Biochemist: The target is a short-chain dehydrogenase from Pseudomonadota, possibly just one domain, and the binder is a nanobody.

Target sequence: MKNSEKKTVVVTGAAGGMGQAICRKFTANGYFVVAGDANQERLIATTDELNRIDQTALAKHGDLRSKAYCEDLIDTAISLTGRLDALVNNAGVITRGTILETSDEDWERTFDINLKSIFYTCRRAVAFMKDHGGGSIVNISSTWGIYPGPTHAAYCASKAAVATFSKCLGRDHAGDGIRINAVCPGEIDTPMLRSGFVHRGFDPDTAVAELSKSNPLGRLGAPEDIADAVYFLSSDAARFIAGTALEVAGAKAVY

Starting nanobody: EVQLVESGGGLVQPGGSLTLSCAASGSTISKAGLAWYRQAPGKKRELVAGIDDSGDTVYADSVKGRFTISRDNAKNSVYLQMNSLRAEDTAVYYCAVRKIGGGYRIHWGQGTLVTVSS

Folding the sequences together gives this model.
Amino acid sequence: MKNSEKKTVVVTGAAGGMGQAICRKFTANGYFVVAGDANQERLIATTDELNRIDQTALAKHGDLRSKAYCEDLIDTAISLTGRLDALVNNAGVITRGTILETSDEDWERTFDINLKSIFYTCRRAVAFMKDHGGGSIVNISSTWGIYPGPTHAAYCASKAAVATFSKCLGRDHAGDGIRINAVCPGEIDTPMLRSGFVHRGFDPDTAVAELSKSNPLGRLGAPEDIADAVYFLSSDAARFIAGTALEVAGAKAVY
Amino acid sequence: EVQLVESGGGLVQPGGSLTLSCAASGSTISKAGLAWYRQAPGKKRELVAGIDDSGDTVYADSVKGRFTISRDNAKNSVYLQMNSLRAEDTAVYYCAVRKIGGGYRIHWGQGTLVTVSS
Repeated sequence: MKNSEKKTVVVTGAAGGMGQAICRKFTANGYFVVAGDANQERLIATTDELNRIDQTALAKHGDLRSKAYCEDLIDTAISLTGRLDALVNNAGVITRGTILETSDEDWERTFDINLKSIFYTCRRAVAFMKDHGGGSIVNISSTWGIYPGPTHAAYCASKAAVATFSKCLGRDHAGDGIRINAVCPGEIDTPMLRSGFVHRGFDPDTAVAELSKSNPLGRLGAPEDIADAVYFLSSDAARFIAGTALEVAGAKAVY
Repeated sequence: EVQLVESGGGLVQPGGSLTLSCAASGSTISKAGLAWYRQAPGKKRELVAGIDDSGDTVYADSVKGRFTISRDNAKNSVYLQMNSLRAEDTAVYYCAVRKIGGGYRIHWGQGTLVTVSS
């Protein structure tokens, strides 16, 4: 159906811990990556590393709160390579606080980035994919979108919405040859996780070791554990998987 | 509807150079993705080079470092500079305009033959 040339993926949050691993996983499997992130310096560093040997990625800096940027990420992939085989909506922000501590701006920013951006990228991607041989979309939710943690209502609500939205799209567009799934990470060892421990006054190595003990697999997930799941869902091996919310959490959140 | 006319193909010796041109009419290309594709006998049409509306480019691995795509929006044109040509570059070359929105249509030129032969 699609020709034998390089496949194309768009990845949001590409300069983050999981985003970098996702980009590496797709480039290792012969994809060209259009990499989006709000941090220009880290994004350029990420794409420079990906392009060390061959041209495999393009940096597209911008703010996911902008509708125009969200749509431009998709349009860039199409105009540059003529194809869009996969979309990975990985970007997100964590918002801490009780309902009394959550400002209107905290709430709006959380939903603009974690959900509305996904609406814009998905709508644009589906419009192309439905008439161009289909494709795969993976939206990064969270285990907190299924089993909410304390004092993070805005974050948990936004991630729950991502999971449900992905199920809806998966049902609606399977007939268009488009598979749409969510990945729900548990606790993943990332710079963001570690900096959160430092901010709270903990030694990150000790804190990670303690948190690892609470996981049934005896460790935190690595960014590569998420990247492997995302790529699997995007691959032909997942050809009968659509509209699922896959937990990747070492059984931490399951009884 | 956009119409595309390629020129610049021909016979060239290995190691030689050619410049392909593609002039568009009937619509401006300033907001479109532009590309060169090629099709060798018995082979599928493949992407050679792409350029988006911001000027970012992508190249097939087989032509990287030897070919350069460029656009001139004022002349409504796209170009392919082909250097260090090899026998395996022999193909019909097609320019393409990739419209964004409105069904994401690809418009093709008629093609121009490039033959690399001693």

Where is the site?

Structural biologist: Mainly on target helices spanning Asp75 to Thr81 and Arg124 to Phe128, plus nearby strands and loops. Numbering is sequential along each chain. All structures and outcomes here are computed rather than measured. Each variant is built on, and compared with, the best design so far, called the template.

Biochemist: Take V58G/R98S. In the binder's CDR2, Val58 rests against target Phe32, Leu80 and Thr81, while Arg98 in CDR3 hydrogen-bonds to the target backbone from Ser79 to Thr81. Would this make a poorer binder?

Structural biologist: Yes, a far poorer one in the prediction, with no reliable placement. Both substitutions probably remove useful contacts, but their effects cannot be separated.

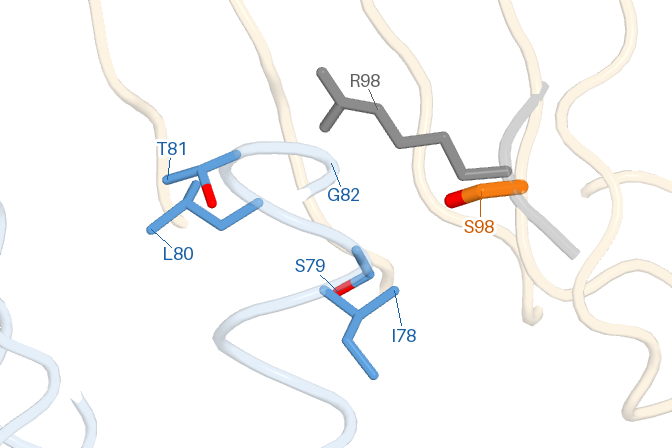
R98S, overlaid on the template's pose beside target Ile78 to Gly82, with the old side chain gray, the new one orange and target residues blue. Each close-up shows one of several predicted models, with close polar atoms joined by dashes; only those that persist from model to model count as bonds in the text.

Biochemist: Ile100 in CDR3 touches target Asp75, Ile78 and Ser79. Does I100V outperform the template at binding?

Structural biologist: Yes, it is predicted to, and it becomes the template. Valine still meets target Asp75 and Ile78. Being one carbon smaller, it may sit more easily against the helix, though the contacts alone don't explain the gain.

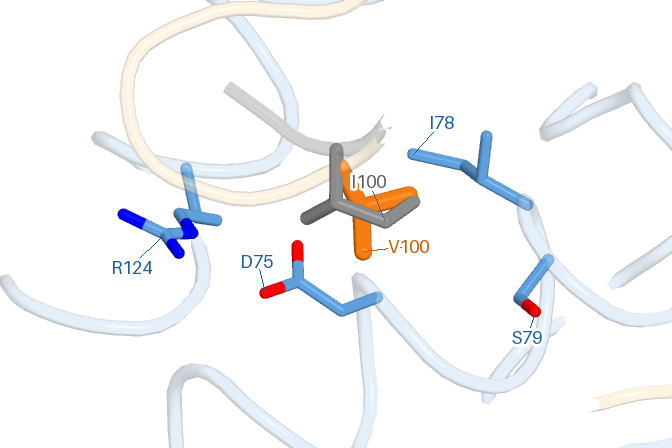
I100V beside target Asp75, Ile78, Ser79 and Arg124.

Biochemist: Tyr59 in CDR2 only grazes target Gln55. What would happen to binding with Y59A?

Structural biologist: Little change is predicted, so the template stays. Alanine grazes the same residue, suggesting the ring contributes little. A backbone hydrogen bond from binder Gly33 to target Ser79 disappears without evident cost.

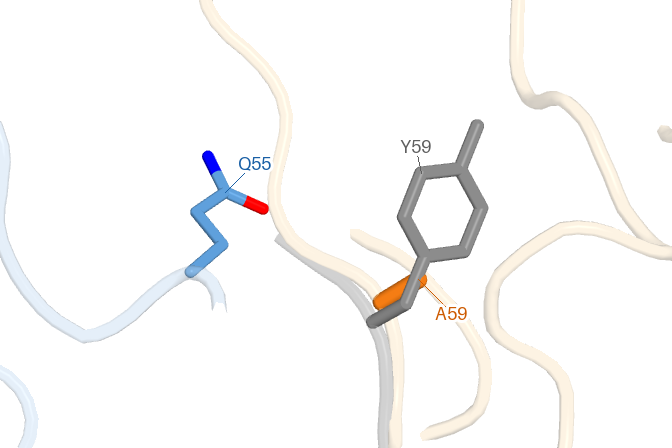
Y59A beside target Gln55.

Biochemist: Asp56 in CDR2 lies against target Leu58. Does D56E bind less or more avidly than the template?

Structural biologist: Far less avidly, as modelled, and no dependable complex emerges. The charge is unchanged, so glutamate's extra length may be the problem.

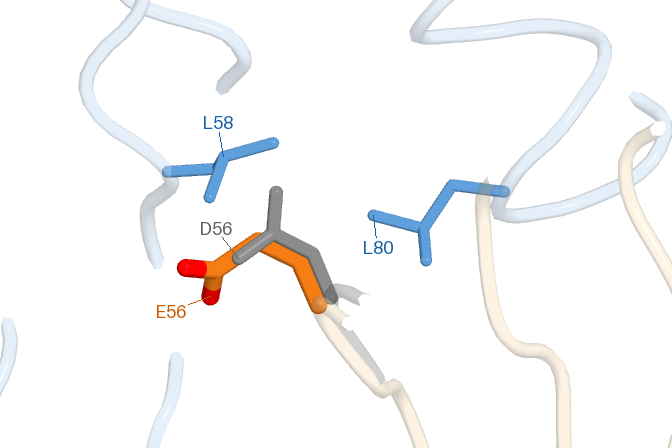
D56E beside target Leu58 and Leu80.

Biochemist: Gly33 in CDR1 makes that backbone hydrogen bond to target Ser79. For binding, is G33S an upgrade or a downgrade?

Structural biologist: A large predicted downgrade, leaving the binder's position uncertain. Since Y59A loses that bond harmlessly, I suspect a lack of room for a side chain, or a backbone shape that favors glycine.

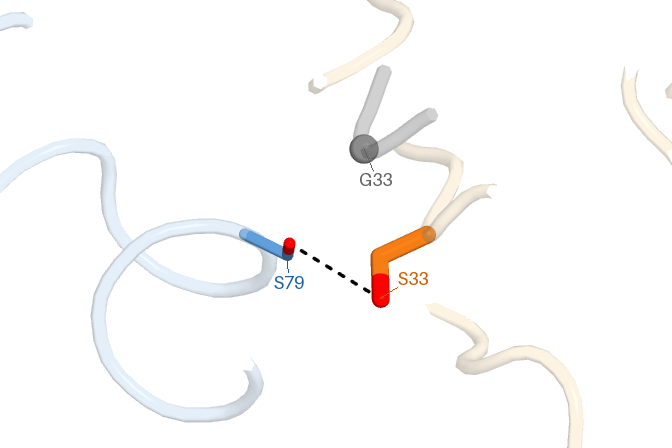
G33S beside target Ser79.

Biochemist: In CDR3, Val100 touches target Asp75 and Ile78. Binder Tyr104 hydrogen-bonds to target Asp75 and Arg124 and lies against Ile78, Ala127 and Phe128. True or false: V100N/Y104R would cost some binding.

Structural biologist: True, predicted binding falls sharply, and the new contacts are unclear. Polar and charged replacements probably suit this largely hydrophobic patch poorly, though neither can be blamed alone.

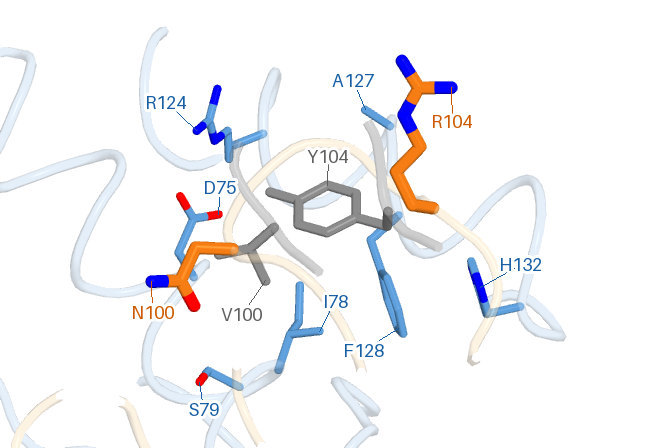
V100N/Y104R, overlaid on the template's pose near target Asp75, Ile78, Arg124 and Phe128.

Biochemist: Suppose only that tyrosine, which spans both target helices, is replaced. Would Y104N make a poorer binder?

Structural biologist: Yes, a much poorer one is expected, with no convincing docked arrangement. Asparagine is probably too small and polar to cover target Ile78 and Phe128 as the ring does.

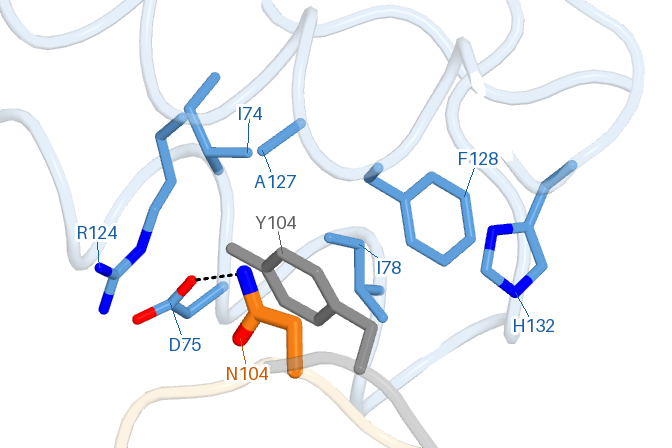
Y104N among target Ile78, Arg124, Ala127, Phe128 and His132.

Biochemist: Asp52 in CDR2 contacts target Ser79 and Leu80, and Gly102 in CDR3 brushes target Arg124. Does D52L/G102E outperform the template?

Structural biologist: Yes, in predicted binding, and both substitutions enter the template. Binder Leu52 keeps the same partners, plausibly suiting target Leu80 better than a charged group does, while binder Glu102 makes no lasting contact. Binder Tyr104 gains contact with target His132 but loses its hydrogen bonds to Asp75 and Arg124, hinting that its ring matters more. Binder Asp61 also no longer sits near the like-charged target Asp54. This variant alone cannot apportion the credit.

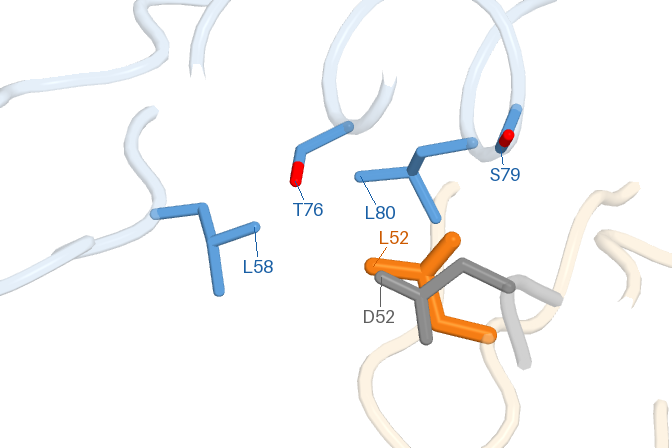
D52L beside target Leu58, Thr76, Ser79 and Leu80.

Biochemist: Binder Leu52 now rests on target Ser79 and Leu80. What would L52I do to binding?

Structural biologist: Probably very little, by the prediction, so leucine stays. Isoleucine meets the same residues, suggesting that either hydrophobic shape of this size fits.

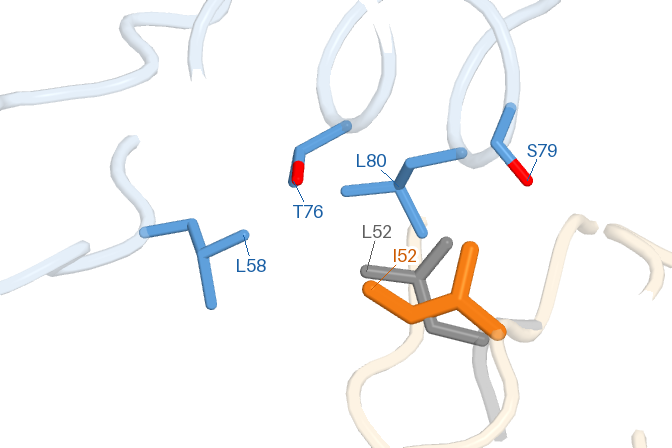
L52I beside target Leu58, Thr76, Ser79 and Leu80.

Biochemist: L52D returns aspartate to that spot against target Ser79 and Leu80, keeping binder Glu102. Does it bind less or more avidly?

Structural biologist: Much less avidly in the prediction, without a trustworthy pose. That points to leucine's hydrophobic contact as the source of the paired gain. Aspartate does allow a pose alongside binder Gly102, so the added glutamate may even be a burden here.

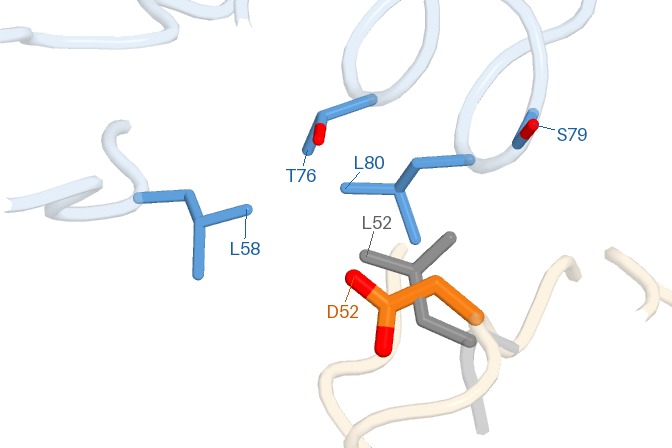
L52D, overlaid on the template's pose near target Ser79 and Leu80.

Biochemist: Gly103 in CDR3 has no consistent contact with the target. Is G103K an upgrade or a downgrade?

Structural biologist: An upgrade in computed binding, and it joins the template. Lysine finds no regular partner either, so contacts don't explain this. It might restrain the loop or offset the charge of binder Glu102.

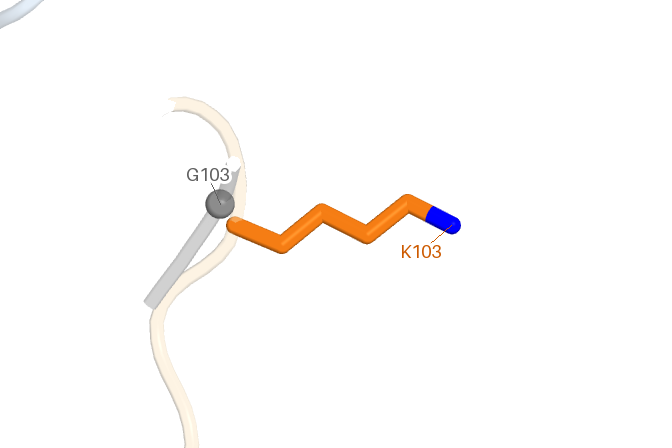
G103K, with no target residue close enough to be drawn.

Biochemist: Binder Arg98 now hydrogen-bonds to the backbone of target Ser79 and Leu80 and leans on Thr81 and Gly82. True or false: R98N would cost some binding.

Structural biologist: True, the predicted loss is large. Asparagine reaches only target Ser79, still bonding to its backbone. Binder Gly33 loses its bond to that serine, and binder Leu47 its contact with target Glu5. Arginine's length and positive charge probably suit the exposed carbonyls at the helix end.

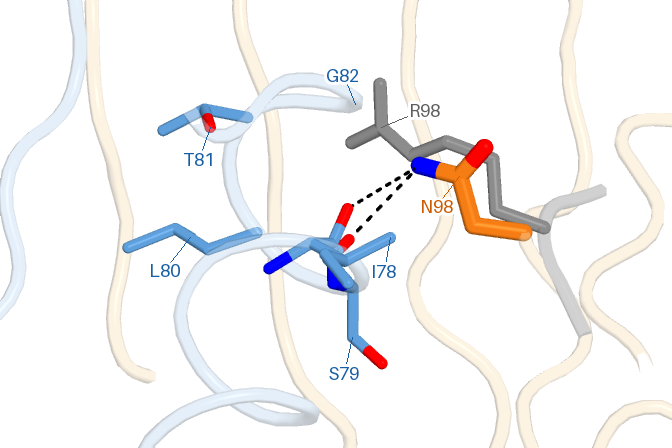
R98N beside target Ile78 to Gly82.

Biochemist: Suppose binder Asp56, against target Leu58, becomes methionine. Would D56M make a poorer binder?

Structural biologist: Yes, far poorer as computed, with no settled placement despite that hydrophobic neighbor. Glutamate and methionine are both longer than aspartate, so a short side chain may be what matters.

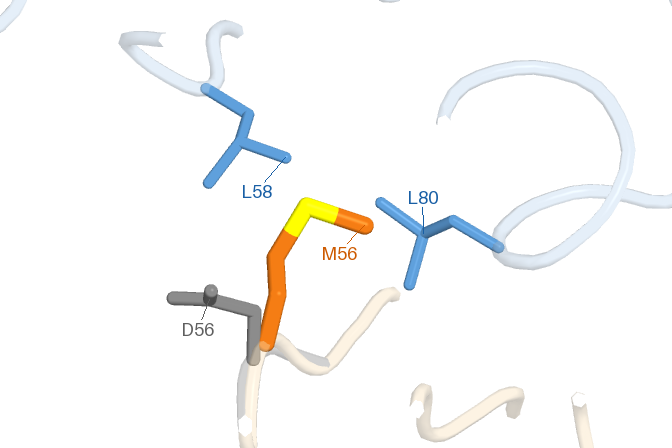
D56M, overlaid on the template's pose near target Leu58 and Leu80.

Biochemist: L52F puts a ring where binder Leu52 meets target Ser79 and Leu80. Does it outperform the template?

Structural biologist: No, it is predicted to underperform badly, and its contacts cannot be assigned. Phenylalanine is probably too bulky for a space that accepts leucine or isoleucine.

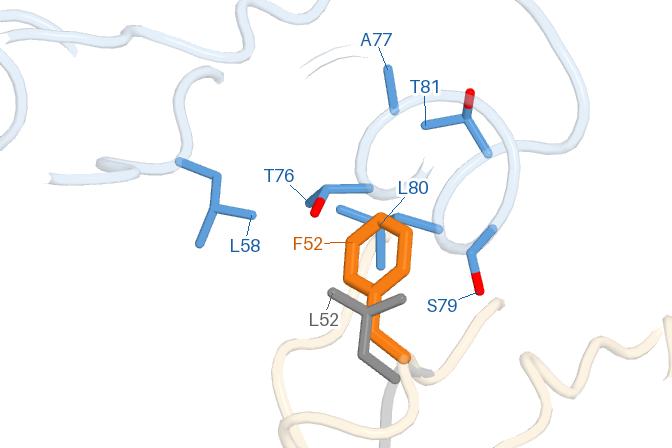
L52F, overlaid on the template's pose near target Leu58, Thr76, Ser79 and Leu80.

Biochemist: Binder Val58 sits on target Phe32, Leu80 and Thr81, and Gly101 in CDR3 makes a backbone hydrogen bond to target Arg124. Is V58K/G101T an upgrade or a downgrade?

Structural biologist: A steep downgrade in modelled binding, with no credible complex. Lysine may bury a charge in a hydrophobic patch, and threonine may distort the loop. Either could be responsible.

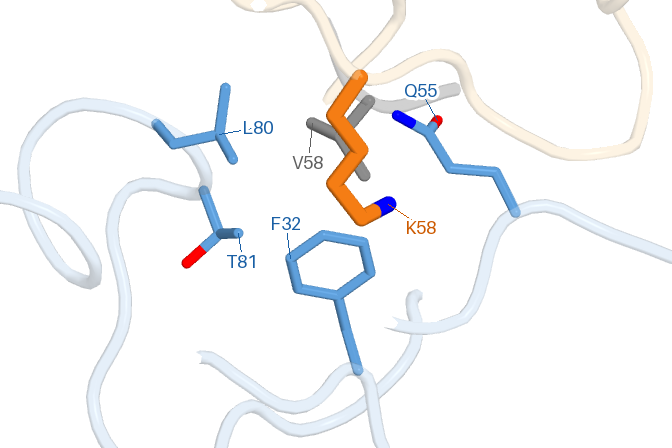
V58K beside target Phe32, Gln55, Leu80 and Thr81.

Biochemist: Gly50 in CDR2 just brushes target Leu80, while binder Arg98 holds the target's helix end at Ser79 to Gly82. True or false: G50M/R98L would cost some binding.

Structural biologist: True, a heavy loss is predicted, and the pose is unresolved. Leucine cannot make arginine's side-chain hydrogen bonds, and methionine may crowd the interface, but their shares are unknown.

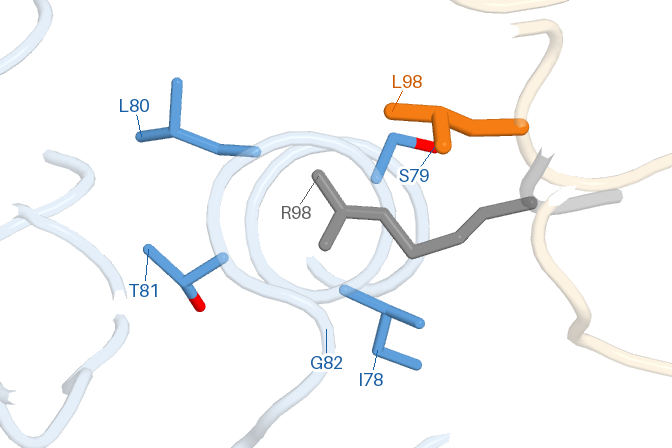
R98L, overlaid on the template's pose beside target Ile78 to Gly82.

Biochemist: Which design ranks highest overall?

Structural biologist: D52L/I100V/G102E/G103K, which has a confidently modelled interface and is predicted to bind far better than the start.

Its sequence: EVQLVESGGGLVQPGGSLTLSCAASGSTISKAGLAWYRQAPGKKRELVAGILDSGDTVYADSVKGRFTISRDNAKNSVYLQMNSLRAEDTAVYYCAVRKVGEKYRIHWGQGTLVTVSS

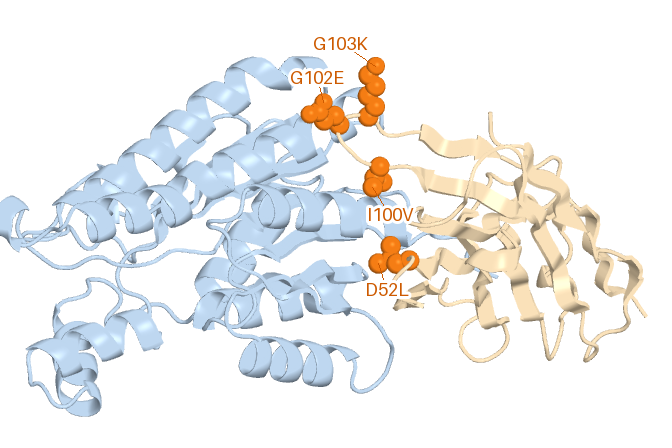
The whole final complex, with the target pale blue, the binder pale orange and side chains that differ from the start as orange spheres.

Biochemist: So what does this target want from a binder?

Structural biologist: The predictions favor binder Arg98 bonding to the backbone at the target's helix end, and the ring of binder Tyr104 covering target Ile78, Phe128 and His132. Around target Leu80, they favor leucine or isoleucine at binder position 52, and probably valine at 58, although that position only changes in paired substitutions. Elsewhere in the binder, they prefer valine to isoleucine at 100, glycine at 33, aspartate at 56 and, for unclear reasons, lysine at 103, while the ring at 59 seems dispensable. They argue against aspartate or a bulky ring at 52, longer side chains at 33 or 56, and shorter ones at 98 or 104.